This review concerns a nanobody design against the response regulator receiver domain protein from Bacteroides pyogenes. Residues are numbered sequentially along each chain as shown.

Target sequence: MKKKILLIDDKPAIGKVVSVYLEDKYDLIYLENPLTAIEWLKQGNRPDLIILDLYMPHMPGKAFLKYLKESEPLASVPVVVLSSEEDATERIRLLEEGIADYILKPFDPLELKTRIKKVIE

Starting nanobody design, the first parent: QVQLQESGGGLVQAGGSLRLSCAASERTSSIKAIGWFRQAPGREREFLAQIVFVIGYKYYAESVKDRTTISRDNAKNTVYLEMNNLNADDTGIYFCAALVIDKETGPVEYRYWGQGTQVTVSS

A model of the two together, with the target as the first chain:
């Protein structure tokens, strides 16, 4: 079975691009909102990696990270942040808090795939 | 289906506080958050605060975050909005709204809205 990646990003264009480039190797689940992602996880679904946007309506990515950390089986799932904002202080802070990688938007889709492979394999 | 009812509005003195309640007619798993909004005459509706039920995450508009508190009494299925240090710009109709998910991959949106409660700040 292909490894499963959960992508959480409120921009459907990001969902489409990442899906096209990753779907040949991975089972990609794209959800537009962290609240929908929480429902999906509560149903017992378990991804091998989460790609997470930080700035989303209703619930920011940092709040979603807190949810994962407080949910024992989910705390071990590696998270790669995909974000348009780069304050080096925030990037370093998130890396120190245990995210697996931080990737800036705009991104090269092939570079993204390579960095995902490094984390998930 | 789900009906929301605001209460606690009325006349408030400048420098005073408001405490509003949002009661839902029923609990349903599709409702993930309650948000509070307000609308002054001739202006667009303004977001104030939201509480997300799953982790109790509270989100506030920047303009009011230093004087506003949102909270939930799960037993009463009620969400509260408190705002301190009121001034004339806080006069308006205050609404609560329910943020829902109807499908696993569907959009998340404020679908159910209360009728609104008037808050008037006198000088």
């Amino acid at each position: 079975m292909k490894k499963k990646i959960l992508l959480i990003d409120d921009k459907p264009a990001i969902g489409k691009v990442v899906s096209v480039y990753l779907e040949d190797k991975y089972d990609l689940i794209y959800l537009e909102n962290p609240l929908t992602a929480i429902e999906w996880l509560k149903q017992g679904n378990r991804p091998d990696l989460i790609i997470l946007d930080l700035y989303m309506p209703h619930m920011p990515g940092k709040a979603f990270l807190k949810y994962l950390k407080e949910s024992e089986p989910l705390a071990s799932v590696p998270v790669v942040v995909l974000s348009s904002e780069e304050d080096a202080t925030e990037r370093i802070r998130l890396l120190e808090e245990g995210i697996a990688d931080y990737i800036l938007k705009p991104f090269d889709p092939l570079e993204l795939k390579t960095r995902i492979k490094k984390v998930i394999e | 289906q789900v009906q929301l009812q605001e209460s606690g509005g009325g006349l408030v003195q400048a420098g005073g506080s408001l405490r509003l309640s949002c009661a839902a007619s029923e609990r349903t798993s599709s409702i993930k958050a309650i948000g509070w909004f307000r609308q002054a005459p001739g202006r667009e509706r303004e977001f104030l605060a939201q509480i997300v039920f799953v982790i109790g995450y509270k989100y506030y508009a920047e303009s009011v975050k230093d004087r506003t508190t949102i909270s939930r009494d799960n037993a009463k299925n009620t969400v509260y909005l408190e705002m301190n240090n009121l001034n004339a710009d806080d006069t308006g109709i205050y609404f609560c709204a329910a943020l829902v998910i109807d499908k696993e991959t569907g959009p998340v949106e404020y679908r159910y809205w209360g009728q609104g409660t008037q808050v008037t700040v006198s000088s």

Every structure and every binding outcome described here was computed from models, and none has been tested at the bench.

The first candidate carried a single replacement, p.Tyr110Gln, in the third binding loop (CDR3) of the nanobody. In the parent, Tyr110 lay against His58 of the target. On the matter of p.Tyr110Gln, predicted binding suffered badly. The model no longer settled on a reliable placement for the variant, so no new contacts could be read. Glutamine has no aromatic ring to set against the target's His58, which probably accounts for much of the loss. The starting design remained the parent.

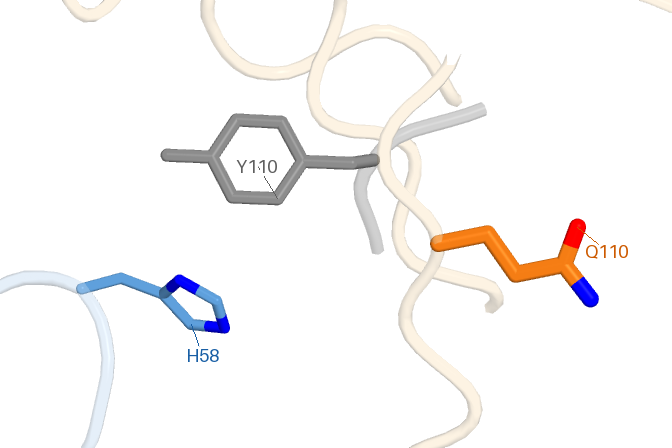
The binder's p.Tyr110Gln replacement near target residue His58, with the old side chain in gray, the new one in orange and the target in blue. Throughout, dashed lines are the polar contacts of just the one model drawn; the text follows the consensus of the predictions, so the two can differ.

The next candidate took up p.Gln50Asn in CDR2. The parent's Gln50 side chain was hydrogen-bonded to both the backbone and the side chain of the target's His58, and also packed against that residue. For p.Gln50Asn, the model expected binding to fall, by a plain margin. Asn50 kept only the hydrogen bond to the His58 backbone. Elsewhere, the backbone of the binder's Glu104 gained a hydrogen bond to the target's Thr36, and the binder's Val108 came to rest on His58, but these did not make up the difference. Asparagine is one carbon shorter than glutamine, so it probably could not keep the full set of contacts. The parent was unchanged.

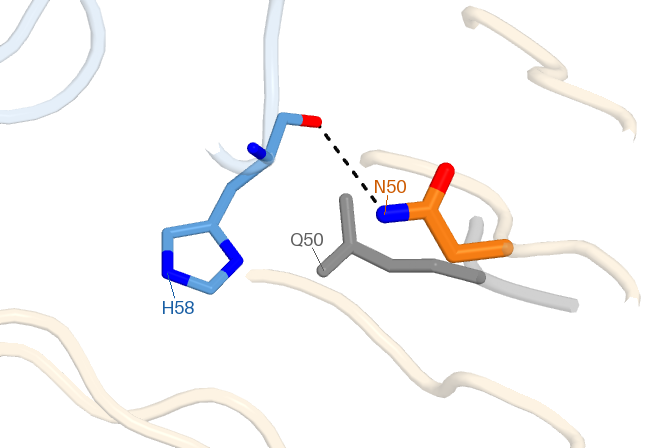
The binder's p.Gln50Asn replacement beside target residue His58.

The third candidate changed a CDR3 residue with no steady contact to the target: p.Pro107Ile. What the p.Pro107Ile variant did to predicted binding, relative to the parent, was improve it, clearly though not dramatically. Ile107 itself still made no steady contact. Nearby, the binder's Val108 now packed on the target's His58 as well as Asn33, while Thr105 let go of Leu31. Replacing proline, which restricts the backbone, may have let the loop settle differently, though the contacts alone do not prove it. This candidate became the new parent, and Ile107 was carried forward.

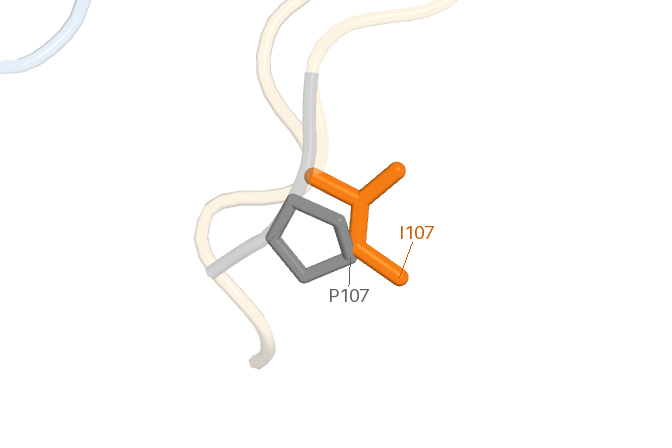
The binder's p.Pro107Ile replacement in CDR3, where no target residue is close enough to be drawn.

Three replacements then came together: p.Ile34Val in CDR1, and p.Ile55Val and p.Gly56Asp in CDR2. Ile34 and Gly56 had no steady contact with the target, whereas Ile55 packed among Met59, Ala63, Lys66 and Tyr67. Of the two, the parent and this triple variant, the better predicted binder of the target was neither. Val55 kept Lys66 and Tyr67 but gave up Met59 and Ala63, and the other two positions still touched nothing steadily. Valine is smaller than isoleucine but just as greasy, which may be why the trimmed contact cost so little. The parent stayed as it was.

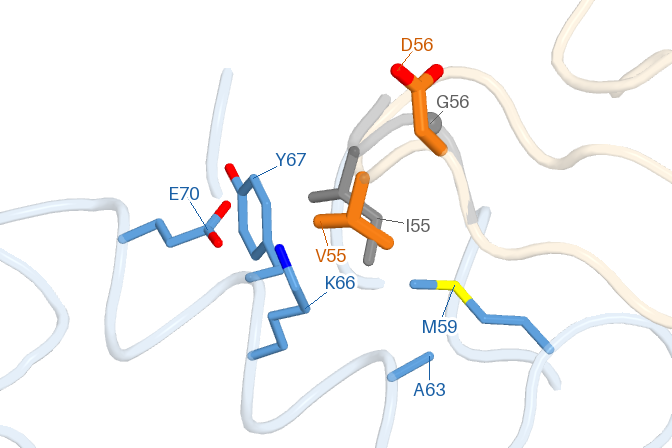
The binder's p.Ile55Val and p.Gly56Asp replacements near target residues Met59, Ala63, Lys66, Tyr67 and Glu70.

Another triple followed, all in CDR3: p.Leu99Phe, p.Ile101Thr and p.Val108Thr. In the parent, Leu99 packed on the target's His58, Ile101 on Leu35, and Val108 on Asn33 and His58. The triple variant's predicted grip on the target was far looser than before, and its placement was too uncertain to give contacts. Two of the three edits put a polar hydroxyl where a purely greasy side chain had been, a plausible handicap beside Leu35, but the edits cannot be separated here. The parent held.

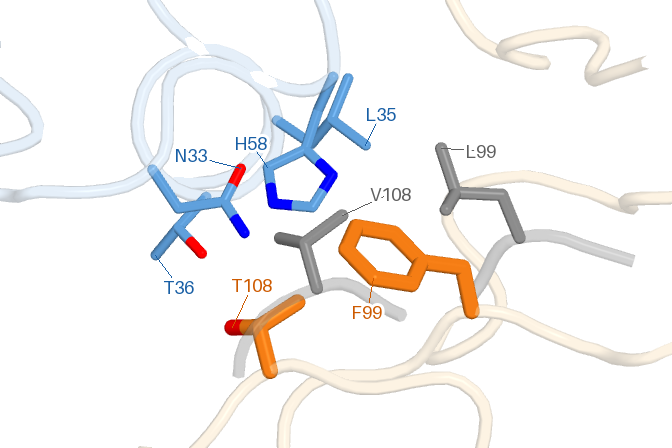
The binder's p.Val108Thr and p.Leu99Phe replacements near target residues Asn33, Leu35, Thr36 and His58.

The next candidate combined p.Ile55Thr, p.Leu99Phe and p.Ile101Val. The parent residues were the ones already met: Ile55 among Met59, Ala63, Lys66 and Tyr67, Leu99 on His58, and Ile101 on Leu35. On the matter of this combination, predicted binding suffered heavily. No dependable arrangement at the target emerged. All three contact positions had moved at once, so the share of each is unknown, and the parent was kept.

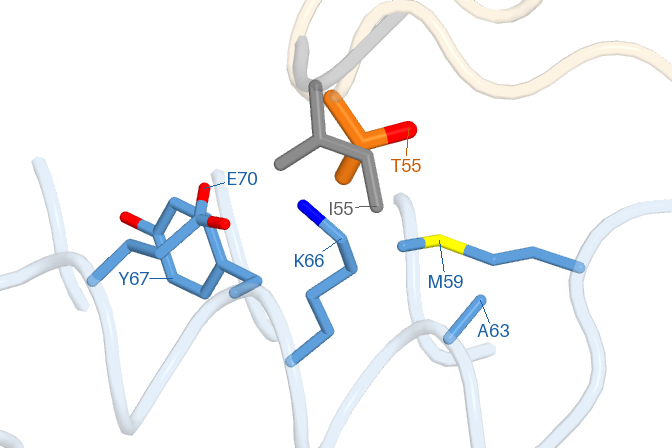
The binder's p.Ile55Thr replacement, laid onto the earlier design's pose, near target residues Met59, Ala63, Lys66, Tyr67 and Glu70.

Then came p.Lys32Ile in CDR1, p.Val52Gln in CDR2 and p.Ile101Val in CDR3. Lys32 formed a salt bridge with the target's Glu39 and also lay against Leu35; Val52 made only light contact with Leu35 and His58; Ile101 packed on Leu35. For this trio, the model expected binding to fall a long way, and it offered no trustworthy contacts. Isoleucine cannot supply the positive charge that faced Glu39, which may have contributed, although the other two edits could have mattered as much. The parent did not change.

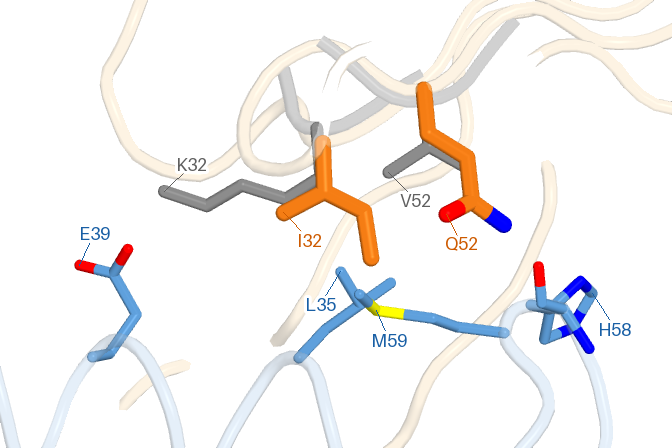
The binder's p.Lys32Ile and p.Val52Gln replacements, laid onto the earlier design's pose, near target residues Leu35, Glu39, His58 and Met59.

The following candidate held p.Gln50Tyr, p.Ile55Trp and p.Leu99Asn. In the parent, Gln50 hydrogen-bonded to the backbone of the target's His58, Ile55 packed on Met59, Ala63, Lys66 and Tyr67, and Leu99 packed on His58. What this variant did to predicted binding, relative to the parent, was reduce it greatly, and its position on the target could not be fixed with confidence. Tyrosine and tryptophan are much bulkier than the residues they replaced, so crowding is a reasonable suspicion, but not one this combination can confirm. The parent remained.

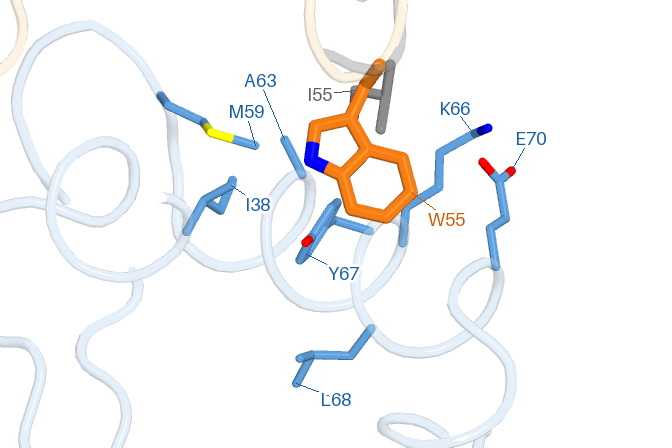
The binder's p.Ile55Trp replacement, laid onto the earlier design's pose, near target residues Ile38, Met59, Ala63, Lys66, Tyr67, Leu68 and Glu70.

A single replacement, p.Ile101Asn, was next. Ile101 packed on the target's Leu35. Of the two, the parent and the p.Ile101Asn variant, the better predicted binder of the target was the parent, by a wide margin. The variant had no reliable placement. Here the effect belongs to one position: a polar amide is a poor partner for the greasy side chain of Leu35, and that mismatch is the likely cause.

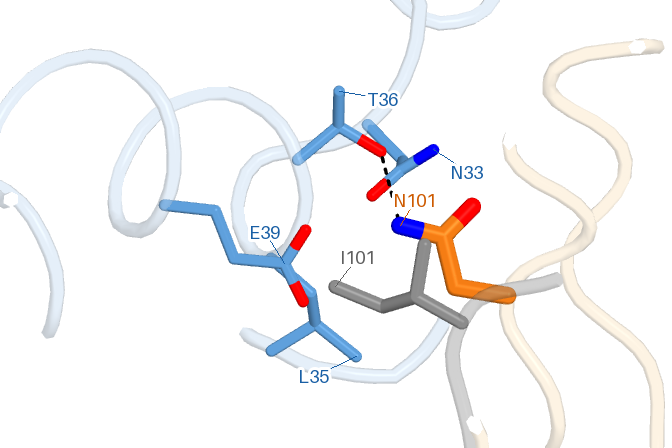
The binder's p.Ile101Asn replacement near target residues Asn33, Leu35, Thr36 and Glu39.

Next, p.Ile55Val was tried alone, again exchanging a residue that packed on the target's Met59, Ala63, Lys66 and Tyr67. The p.Ile55Val variant's predicted grip on the target was no tighter or looser than before. Val55 packed on Tyr67, and its backbone hydrogen-bonded to Lys66, while the neighboring Val54 of the binder picked up Met59. That gain next door may have offset the smaller side chain. The parent still carried Ile55.

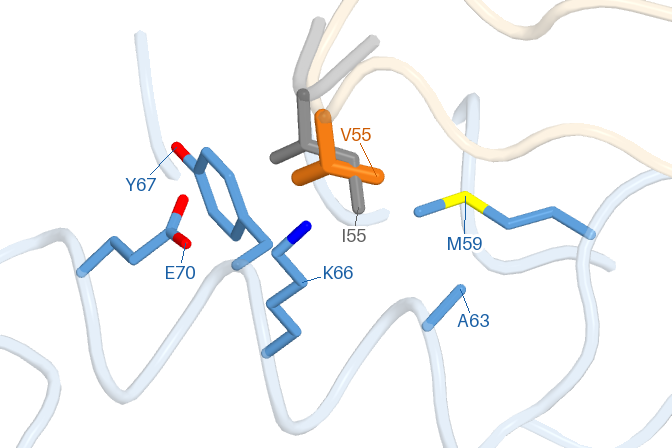
The binder's p.Ile55Val replacement near target residues Met59, Ala63, Lys66, Tyr67 and Glu70.

In CDR3, p.Gly106Leu replaced a glycine that only grazed the target's Thr36. On the matter of p.Gly106Leu, predicted binding was essentially unaffected. Leu106 did pack on Thr36, so an added contact brought no visible gain; a greasy side chain probably earns little from a partly polar one. The parent kept its glycine.

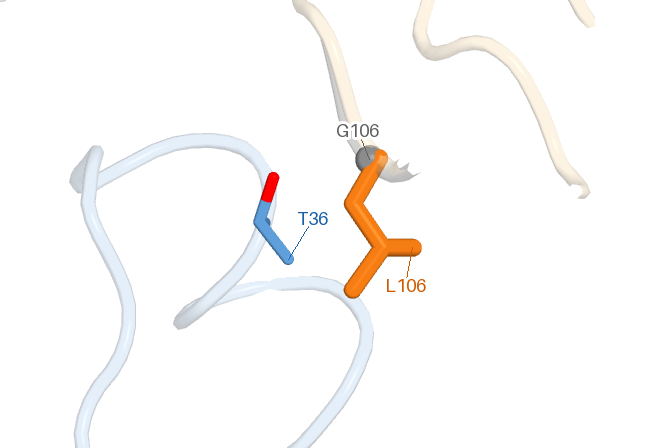
The binder's p.Gly106Leu replacement near target residue Thr36.

The next candidate joined p.Val52Gln, p.Tyr57His and p.Tyr110Arg. Val52 brushed the target's Leu35 and His58, Tyr57 packed on Pro60 and Ala63, and Tyr110 packed on His58. For this trio, the model expected binding to fall sharply, without a confident account of where the variant sat. The loss of Tyr110 may well have weighed here, since p.Tyr110Gln alone had been costly, but the other two edits are not cleared. The parent stood.

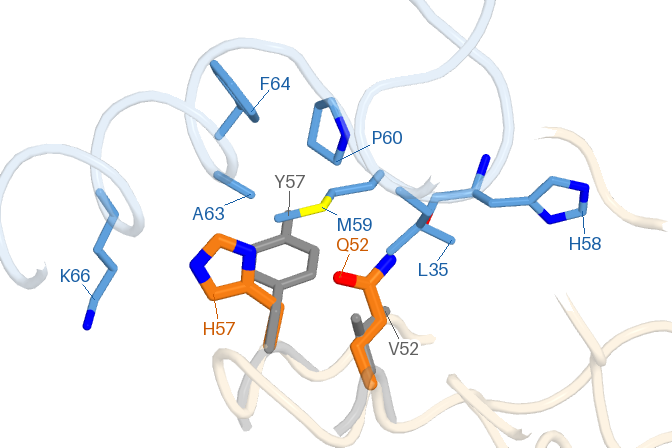
The binder's p.Val52Gln and p.Tyr57His replacements, laid onto the earlier design's pose, near target residues Leu35, His58, Met59, Pro60, Ala63, Phe64 and Lys66.

Another trio was p.Ile55Val, p.Tyr57Val and p.Leu99Thr. It altered the residue among Met59, Ala63, Lys66 and Tyr67, the tyrosine on Pro60 and Ala63, and the leucine on His58. What this variant did to predicted binding, relative to the parent, was reduce it severely, with no interface clear enough to describe. Because p.Ile55Val alone had been harmless, suspicion falls on the other two, separately or together. The parent was retained.

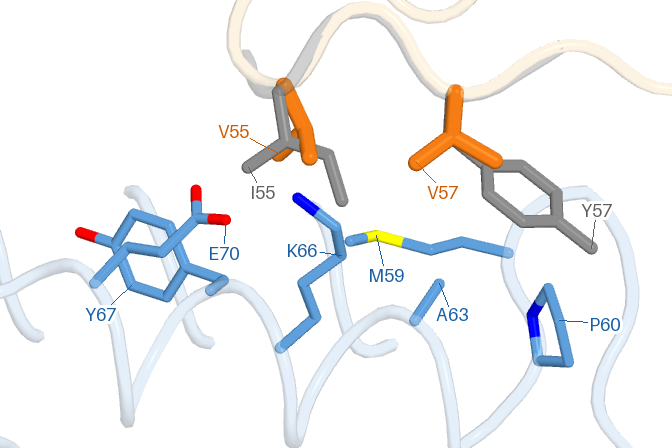
The binder's p.Ile55Val and p.Tyr57Val replacements, laid onto the earlier design's pose, near target residues Met59, Pro60, Ala63, Lys66, Tyr67 and Glu70.

Then p.Val52Tyr, p.Ile55Val and p.Val108Met were combined. Val52 lightly touched the target's Leu35 and His58, Ile55 sat among Met59, Ala63, Lys66 and Tyr67, and Val108 packed on Asn33 and His58. Of the two, the parent and this variant, the better predicted binder of the target was the parent, by far. The variant's pose was unreliable. Both p.Val52Tyr and p.Val108Met added bulk, a possible source of trouble, but they were not tested apart.

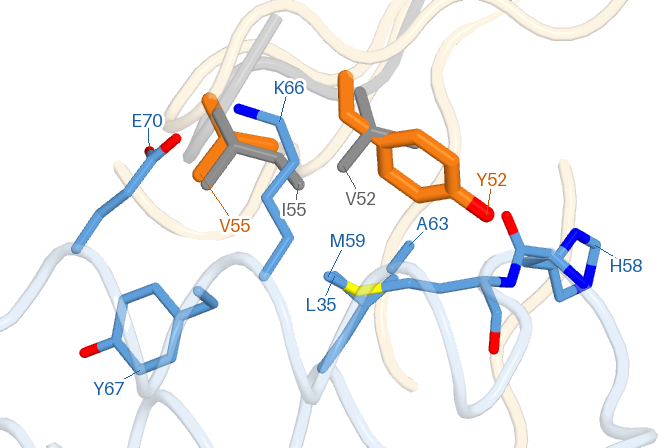
The binder's p.Ile55Val and p.Val52Tyr replacements, laid onto the earlier design's pose, near target residues Leu35, His58, Met59, Ala63, Lys66, Tyr67 and Glu70.

A lone p.Lys32Arg followed, at the lysine that bridged to the target's Glu39 and lay on Leu35. The p.Lys32Arg variant's predicted grip on the target was plainly looser than before. Arg32 kept the salt bridge and the packing on Glu39 but lost Leu35. Positive charge alone therefore seems not to be enough; the lost contact with Leu35 is the likely difference. Lys32 stayed in the parent.

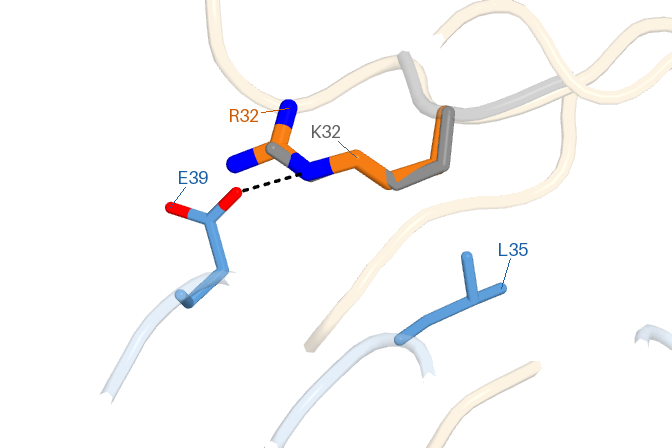
The binder's p.Lys32Arg replacement near target residues Leu35 and Glu39.

The next candidate combined p.Ala33Gly in CDR1, p.Ile55Val in CDR2 and p.Arg111Gln in CDR3. Ala33 and Arg111 had no steady contact with the target; Ile55 had its usual four partners, Met59, Ala63, Lys66 and Tyr67. On the matter of this trio, predicted binding improved by a clear step. Val55 held Lys66 and Tyr67, Gln50 packed on His58 again, Val54 gained Met59, and Val108 gained Leu35. Since p.Ile55Val alone had changed nothing, the benefit probably came from the other two or from the combination, though neither touches the target and the contacts do not say how. All three replacements entered the new parent, alongside Ile107.

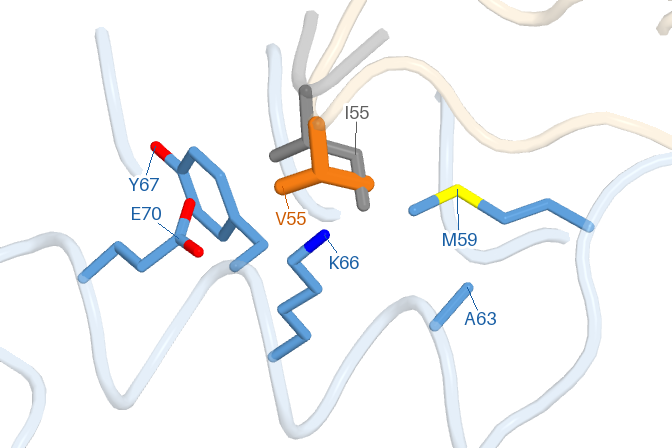
The binder's p.Ile55Val replacement near target residues Met59, Ala63, Lys66, Tyr67 and Glu70.

Against this parent came p.Val54Leu, p.Leu99Val and p.Val108Ile. Val54 packed on the target's Ile38, Met59 and Tyr67, Leu99 on His58, and Val108 on Asn33, Leu35 and His58. For this trio, the model expected binding to fall steeply, and the variant's contacts could not be trusted. Every edit swapped one greasy residue for another, so polarity is not the explanation; small changes in size may matter, but which one is unresolved. The parent was kept.

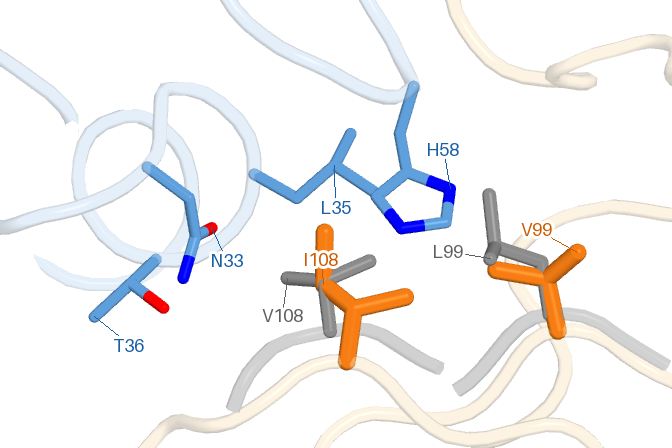
The binder's p.Val108Ile and p.Leu99Val replacements near target residues Asn33, Leu35, Thr36 and His58.

The last candidate carried p.Val55Glu, p.Tyr57Trp and p.Tyr110Ser. Val55 packed on the target's Lys66 and Tyr67, Tyr57 on Pro60 and Ala63, and Tyr110 on His58. What this variant did to predicted binding, relative to the parent, was reduce it drastically, again without a dependable pose. Serine removed the aromatic ring beside His58, a likely contributor given the earlier p.Tyr110Gln result, though not demonstrably the only one.

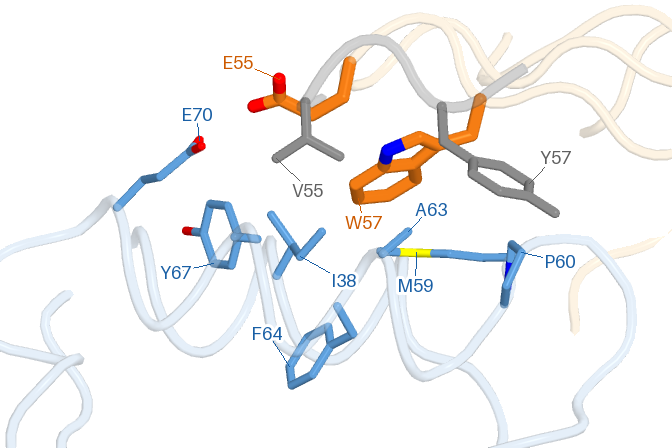
The binder's p.Tyr57Trp and p.Val55Glu replacements near target residues Ile38, Met59, Pro60, Ala63, Phe64, Tyr67 and Glu70.

The overall best was therefore the parent bearing p.Ala33Gly, p.Ile55Val, p.Pro107Ile and p.Arg111Gln, predicted to bind far better than the starting design.

Final design: QVQLQESGGGLVQAGGSLRLSCAASERTSSIKGIGWFRQAPGREREFLAQIVFVVGYKYYAESVKDRTTISRDNAKNTVYLEMNNLNADDTGIYFCAALVIDKETGIVEYQYWGQGTQVTVSS

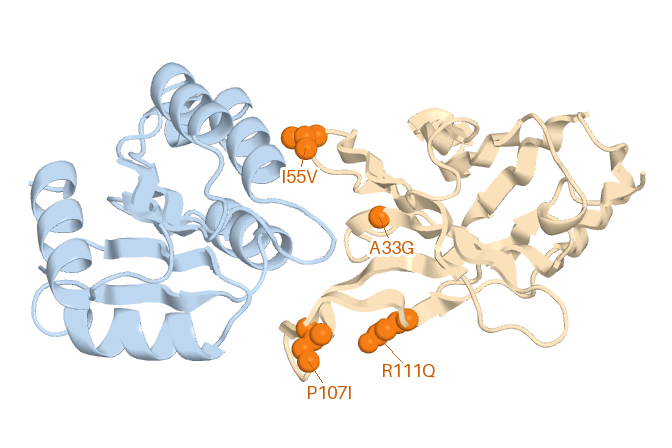
The whole final complex, with the target in pale blue, the binder in pale orange, and the side chains that differ from the start as orange spheres.

For this target, the predictions favor a binder that keeps an aromatic Tyr110 and a hydrogen-bonding Gln50 on His58, a greasy Ile101 on Leu35, and Lys32 reaching both Glu39 and Leu35. These four have the firmest support, because each lost ground when replaced singly. At position 55, a medium-sized greasy residue is enough: isoleucine and valine were predicted to be equivalent, while threonine, tryptophan and glutamate appeared only in combinations that failed.

Leu99 on His58, Tyr57 on Pro60 and Ala63, and the valines at 52, 54 and 108 are best left alone for now, but with less certainty, since they were only ever changed in company. What the predictions disfavor most clearly is a polar side chain facing Leu35 from position 101, the loss of the ring at 110, and changing several contact residues at once; every candidate that did the last fell far behind. Both gains included changes at positions without steady target contact, 107 in one case and 33 and 111 in the other, so such supporting positions deserve attention, ideally one at a time.